Interviewer: The target is a lipoyl-binding domain-containing protein from Anaerolineales.

Target sequence: MIWLNGRTHQYERVLPRGGGAASLDVSLSATIPAVVADILVNVGDQVQDGDKLILLESMKMVIPIQAPYSGTVSAINCQKGESVQAGTPLIELDET

Starting minibinder: SEITRILREYLEVFREKFGDDPELYEDFKEFVEDVIKDEGMSPREVLRRMERFFIRLFEKLMEKPDPGTREKIQKLYEFYQEMPKKFYRYIRSN

The two are predicted to dock like this:
Amino acid sequence: MIWLNGRTHQYERVLPRGGGAASLDVSLSATIPAVVADILVNVGDQVQDGDKLILLESMKMVIPIQAPYSGTVSAINCQKGESVQAGTPLIELDET
Amino acid sequence: SEITRILREYLEVFREKFGDDPELYEDFKEFVEDVIKDEGMSPREVLRRMERFFIRLFEKLMEKPDPGTREKIQKLYEFYQEMPKKFYRYIRSN
């Protein structure tokens, strides 16, 4: 985790990047253990409130991760087929 | 406060949807009341506490994953997806 982000795990806890009040960097996390079934967007894509961004599969259910507001995808932190734990950040969305 | 009003509204919706499960309802009610007691809490901190609450709730439910549990998790996930939106709107407006 590395050289990609160049940071230690301690940064993820409640990383104070949110100090930039004008721009909201919000991580959308898995709330249950799941497998990433599909990633429907790319970094740089603009999305609208309610748009499906990632499909998770857990307990034979397909669980969409949806945009909670309109914004731009700033990072995707998972890959199709990956097993993720509850609390795992999956995608970051800048508010527009 | 506006945060208190939003949380009480969600508690009422939660009671309508999940009131037939007294343990589940009481768990959420306790969460809501604890958050309301801390009147200085920012909307972002409320969102973080919601996430932690629902993660623990889903963990608890997944210990017994039968067909009725699956449906309950799906309904809870749908509720959870809608719940943060009012806080995001509040943050954007303020």

Designer: All structures and binding effects here come from computation, not measurement.

Interviewer: The first mutation is P84L, in the binder's fourth helix, where the proline has no lasting contact with the target. Is binding diminished in this variant?

Designer: No, it is predicted to be enhanced, and P84L becomes the incumbent, the design to build on and compare against. The leucine makes no lasting contact either, but binder R89 gains a salt bridge with target D49, while binder Q81 loses its hydrogen bond to target Q66. Proline disrupts helices, so leucine probably helps by making this one more regular.

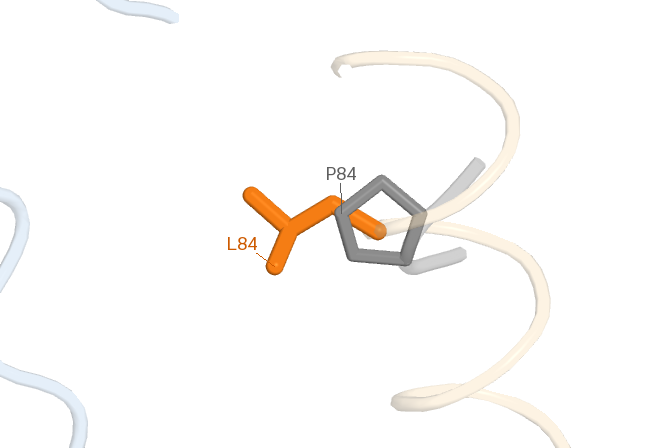
P84L, with no target residue near enough to draw; close-ups show the old side chain in gray, the new in orange and target residues in blue. These views use one predicted model apiece and draw its polar contacts as dashes; the text counts only contacts that most of the models share.

Interviewer: Binder R70, in helix 4, hydrogen-bonds to the backbone of target M59 and K60 and rests against K60 and M61. Briefly, R70K and binding?

Designer: Essentially no predicted effect, so the incumbent stays. Lysine keeps only the contact with target M61, and binder Y77 loses its hydrogen bond to the backbone of target P64. Arginine's hydrogen bonds seem dispensable when another flexible, positive side chain takes its place.

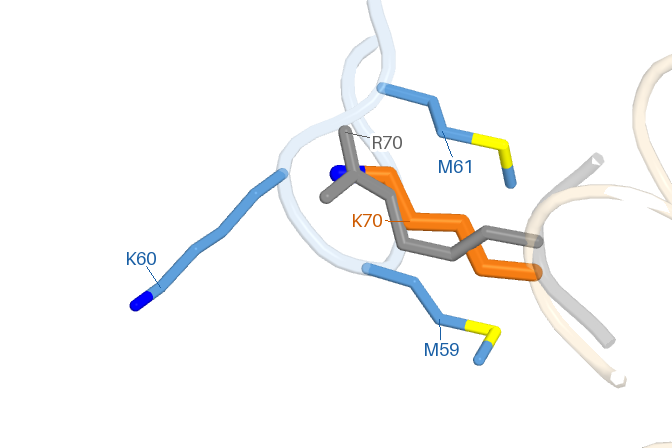
R70K beside target M59, K60 and M61.

Interviewer: Y80H replaces a helix 4 tyrosine that lies against target T31. Does this variant bind less or more avidly than the incumbent?

Designer: About equally avidly, by prediction, and it is not kept. Histidine only grazes target T31, which suggests that close packing by this particular ring adds little.

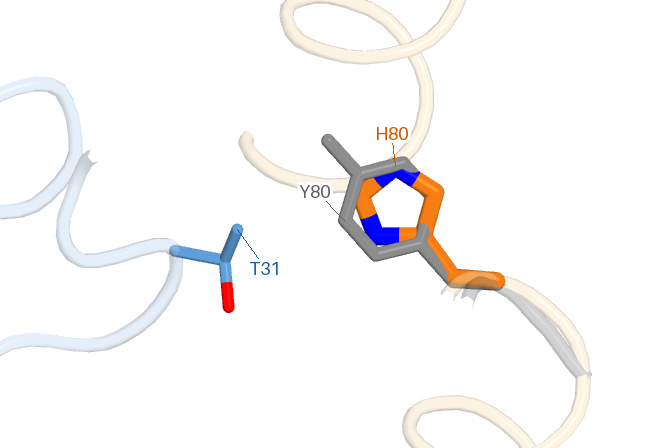
Y80H near target T31, with the old binder laid onto the new pose.

Interviewer: In helix 3, binder F58 sits against target T31 and I32. Would the binder bind better or worse after F58L?

Designer: Worse, the prediction says, so phenylalanine stays. Leucine reaches the same two residues and binder Y77 picks up target T31, but binder I55 loses target A86. The larger aromatic ring probably fills this largely nonpolar patch better.

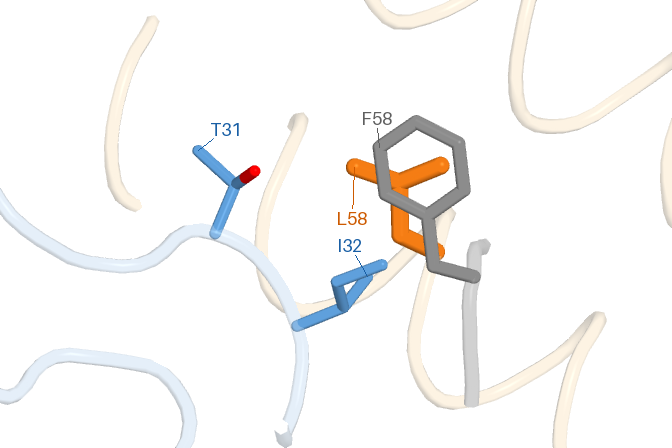
F58L with target T31 and I32.

Interviewer: Binder Q74, in helix 4, touches target M61. Is Q74L likely to make the binder stickier?

Designer: No, predicted binding is about unchanged, and the incumbent stands. Leucine also touches target M61. A hydrophobic side chain ought to suit methionine, but here it apparently offers nothing beyond what glutamine supplies.

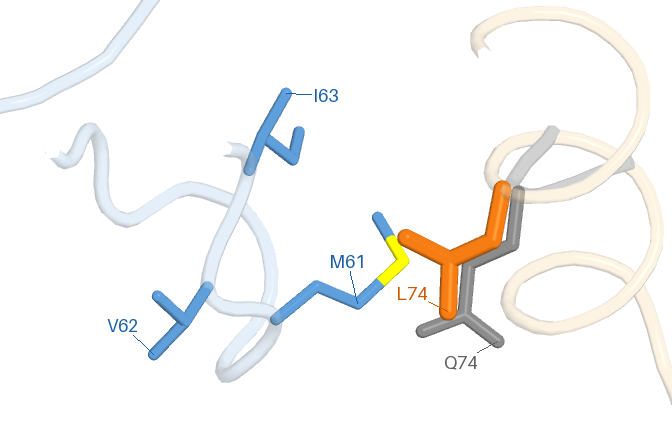
Q74L alongside target M61, V62 and I63.

Interviewer: Near the end of helix 4, binder R92 leans on target E95 and forms a salt bridge with it. Is binding diminished in the R92Y variant?

Designer: Yes, predicted binding is diminished, so arginine remains. Tyrosine lies against target Y69 and E95 but has no positive charge to offer the glutamate. The added packing seems a poor trade for the salt bridge.

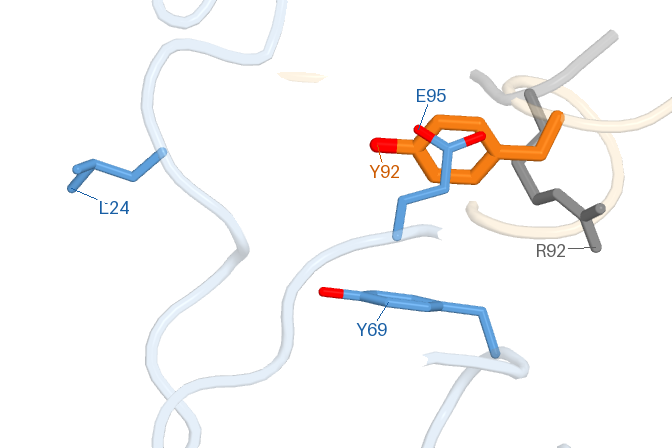
R92Y with target L24, Y69 and E95.

Interviewer: Binder R8, in helix 1, has no stable contact with the target. In brief, what does R8Y do to binding?

Designer: No real effect is predicted, and the mutation is dropped. Tyrosine doesn't engage the target either, so the position is presumably too remote for this swap to matter.

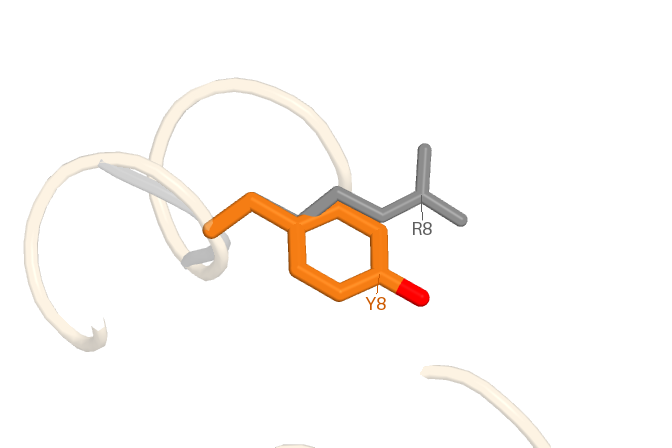
R8Y, with the old binder laid onto the new pose and no target residue close enough to draw.

Interviewer: E51D shortens a helix 3 glutamate that hydrogen-bonds to target S29. Does that variant bind less or more avidly?

Designer: Less avidly in the prediction, so it is set aside. Aspartate gives up the hydrogen bond and lies against target V26. Binder Y88 loses that valine, while binder L84 gains target S27. A carboxylate beside a hydrophobic side chain, without its former polar partner, is probably unfavorable.

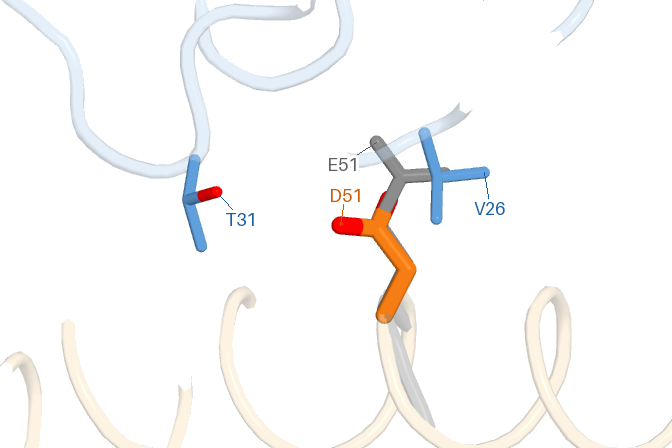
E51D near target V26 and T31, with the old binder laid onto the new pose.

Interviewer: Binder Q81, in helix 4, only brushes target P64 and Q66 in the incumbent. Would binding be better or worse after Q81D?

Designer: Worse, as modelled, and glutamine stays. Aspartate just skims target Q66, the binder shifts, and its Y77 loses the hydrogen bond to the backbone of target P64. A negative charge may sit badly near that backbone, and aspartate is also a poorer helix former.

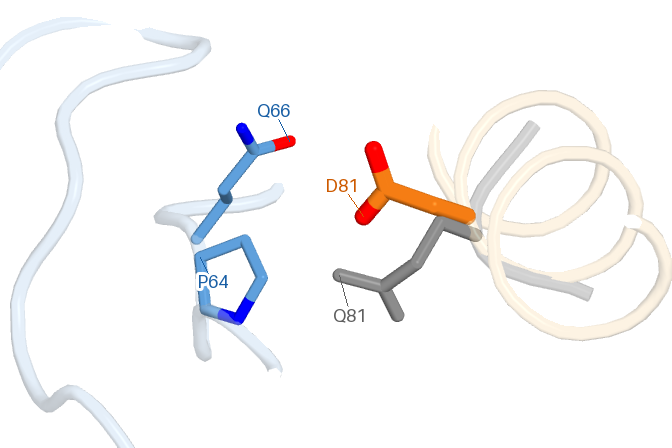
Q81D with target P64 and Q66.

Interviewer: Back to binder R70, with its backbone hydrogen bonds to target M59 and K60 and its packing against K60 and M61. Is R70Y likely to make the binder stickier?

Designer: No, it is predicted to be less sticky, so the incumbent holds. Tyrosine settles against target M59 and M61, and the pose moves. Binder E51 trades its bond to target S29 for contact with V26, binder Y88 loses that valine, and binder L84 meets target S27. Since lysine loses arginine's hydrogen bonds harmlessly, the rigid ring or the missing charge is the likelier cause.

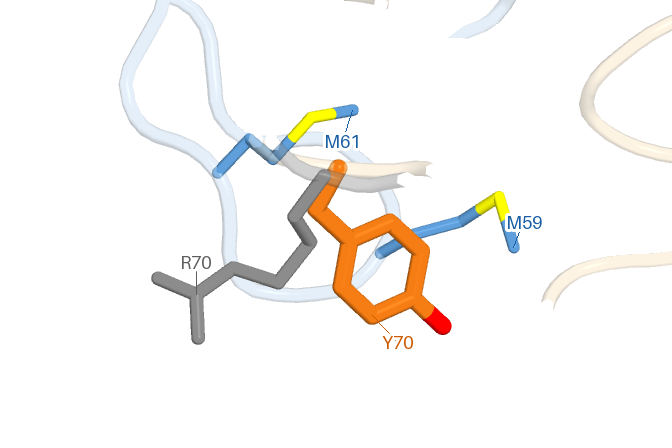
R70Y beside target M59 and M61, with the old binder laid onto the new pose.

Interviewer: The next variant combines E51D in helix 3 with Y77W, Y80W and Q81R in helix 4. Beforehand, E51 bonds to target S29, Y77 touches target I63 and bonds to the P64 backbone, Y80 rests on target T31, and Q81 brushes target P64 and Q66. Is binding diminished?

Designer: Yes, greatly diminished by prediction, and none of these is kept. The variant cannot be placed reliably on the target, so there are no contacts to interpret. Two tryptophans and an arginine might crowd the interface. E51D is unfavorable alone, but the shares of the others can't be separated.

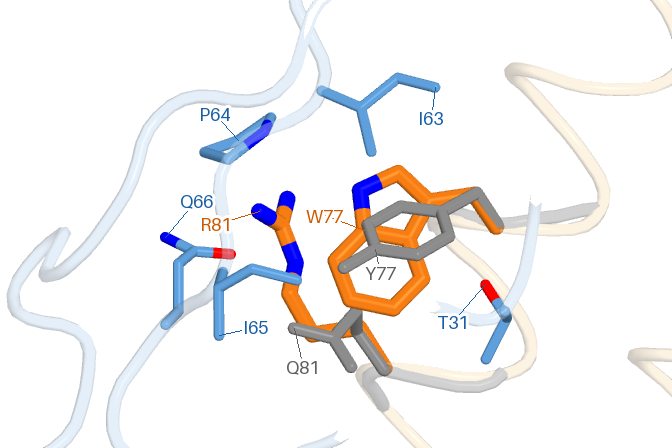
Y77W and Q81R near target T31, I63, P64, I65 and Q66, with the variant laid onto the earlier design's pose.

Interviewer: Binder I91, late in helix 4, contacts target L24. Briefly, I91V and binding?

Designer: It impairs predicted binding, so isoleucine stays. Valine has no persistent target contact, and binder I55 loses target A86, though binder R70 gains target M59. With one carbon fewer, valine probably falls short of the target's leucine.

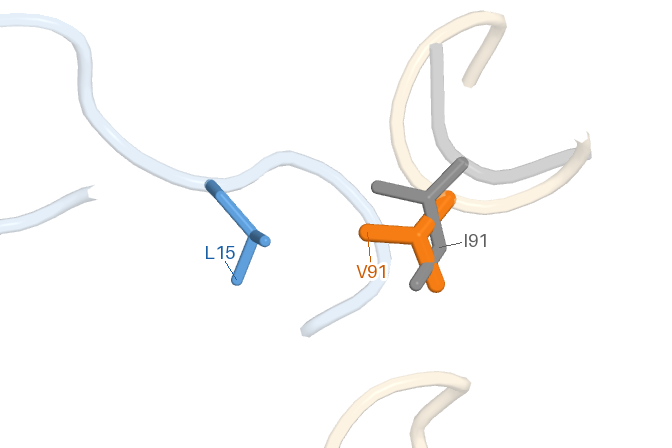
I91V with target L15, the old binder laid onto the new pose.

Interviewer: E51L puts leucine in place of the helix 3 glutamate that bonds to target S29. Does this variant bind less or more avidly than the incumbent?

Designer: More avidly, according to the prediction, and E51L joins P84L in the new incumbent. Leucine lies against target V26 and the pose shifts. Binder L47 also reaches that valine as binder Y88 leaves it, binder L84 meets target S27, and binder R44 forms a salt bridge with target D25. Aspartate at 51 touches the same valine and fares worse, so the gain likely comes from giving it a hydrophobic partner.

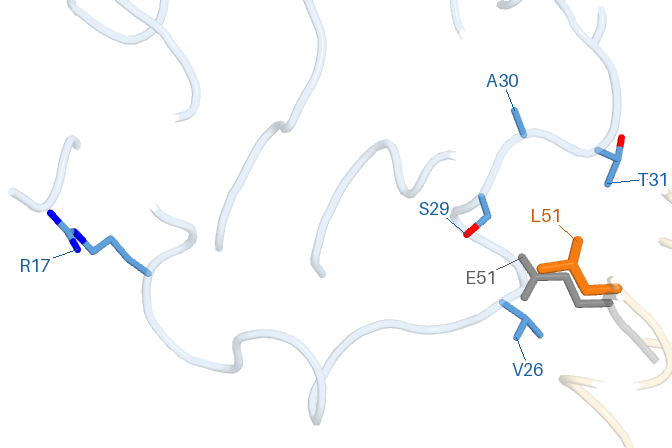
E51L among target R17, V26, S29, A30 and T31.

Interviewer: In this incumbent, binder R92 touches target Y69 and E95 and keeps its salt bridge with E95. Would the binder bind better or worse after R92Y now?

Designer: Worse again in the model, so R92 is retained. Tyrosine touches both target residues, and only the salt bridge disappears. That strengthens the inference that charge is what matters here.

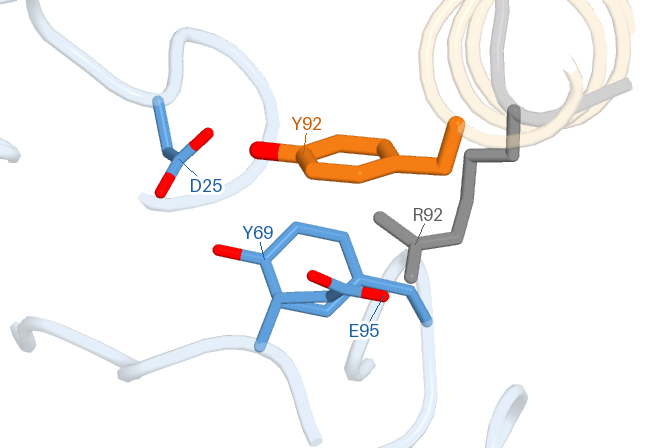
R92Y with target D25, Y69 and E95.

Interviewer: Binder L47, in helix 3, now rests on target V26. Is L47A likely to make the binder stickier?

Designer: No, it is expected to be less sticky, and leucine stays. Alanine scarcely reaches target V26, and although binder L84 picks up that valine, binder R44 loses its salt bridge with target D25. Reduced hydrophobic cover on this part of the target is a plausible cause.

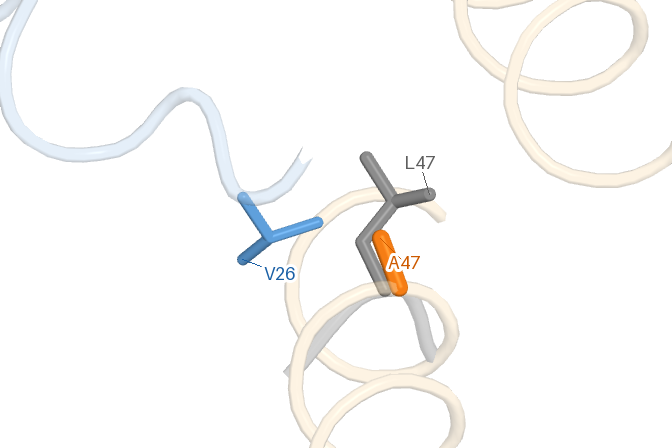
L47A near target V26, with the old binder laid onto the new pose.

Interviewer: Binder Y77, in helix 4, lies against target I63 and hydrogen-bonds to the backbone of target P64. Is binding diminished in the Y77H variant?

Designer: No, it is predicted to be greatly enhanced, and Y77H enters the incumbent. Histidine keeps both interactions. Binder L51 gains target S29, and binder K85 gains a salt bridge with target D49 and contact with P68. Meanwhile binder R44, L47 and I73 lose their links to target D25, V26 and M59, respectively. The smaller ring may let helix 4 seat better, though the contacts don't fully explain so large a gain.

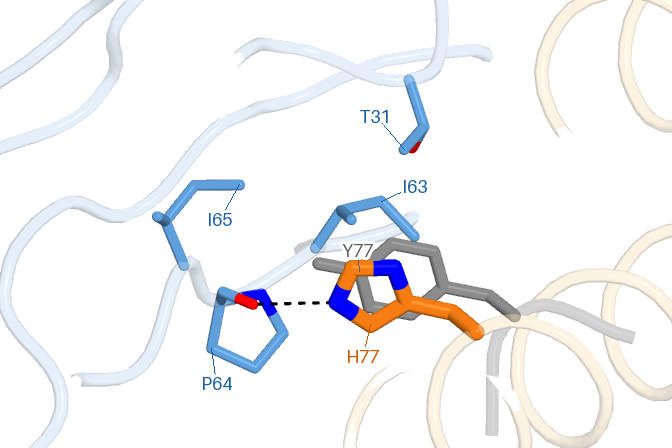
Y77H with target T31, I63, P64 and I65.

Interviewer: Now take I3L in helix 1, L24M in helix 2, and K85R and Y88W in helix 4. Binder I3 and L24 have no lasting target contacts. K85 pairs with target D49 and touches P68, while Y88 hydrogen-bonds to target D25 and S27 and lies against S27, P68 and Y69. Briefly, their joint effect on binding?

Designer: They improve predicted binding, and all four are kept. Binder L3 and M24 still make no lasting contact. R85 keeps lysine's partners and adds target G50. W88 bonds to target S27 and rests on P68 and Y69, without the D25 bond, and binder I73 regains target M59. The larger side chains at 85 and 88 may cover these target loops better, but no single mutation can be credited.

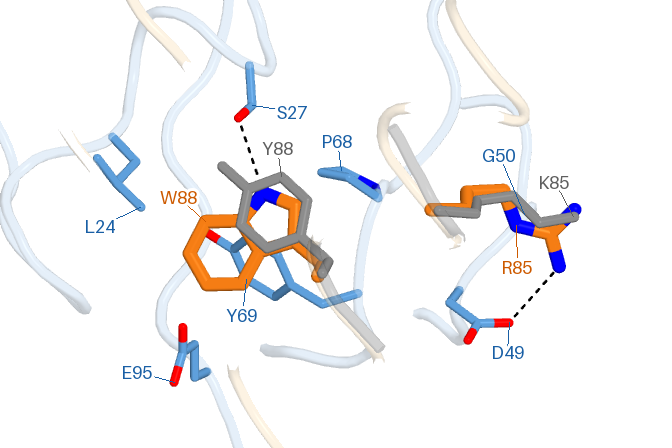
Y88W and K85R with nearby target residues, including S27, D49, G50, P68 and Y69.

Interviewer: Which design is best overall?

Designer: This last one, carrying I3L, L24M, E51L, Y77H, P84L, K85R and Y88W. It is predicted to bind far better than the starting design, and its interface is modelled with confidence.

Final sequence: SELTRILREYLEVFREKFGDDPEMYEDFKEFVEDVIKDEGMSPREVLRRMLRFFIRLFEKLMEKPDPGTREKIQKLHEFYQEMLRKFWRYIRSN

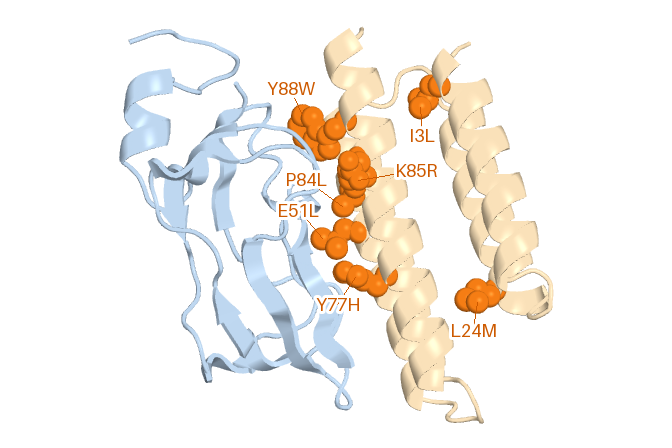
The whole final complex, with the target pale blue, the binder pale orange and side chains that differ from the start as orange spheres.

Interviewer: What does this target want from a binder?

Designer: The predictions favor an interface carried by binder helices 3 and 4. On helix 3 they favor substantial hydrophobic side chains: leucine at 51 against target V26, leucine over alanine at 47, and phenylalanine at 58 against target T31 and I32. Binder I55 and M62, with I73 on helix 4, add nonpolar contacts, though no variant tests them.

On helix 4 they favor histidine at 77, bonding to the backbone of target P64, leucine over proline at 84, and isoleucine over valine at 91. Positive side chains at 85 and 89 suit target D49, arginine at 92 suits target E95, and a large aromatic at 88 covers target P68 and Y69. Positions 8, 74 and 80 tolerate the single swaps tried, and 70 accepts arginine or lysine.

The predictions disfavor aspartate at 51 or 81, tyrosine at 70 or 92, and trimming the side chains at 47, 58 or 91. They also strongly disfavor enlarging 77, 80 and 81 together, at least alongside E51D.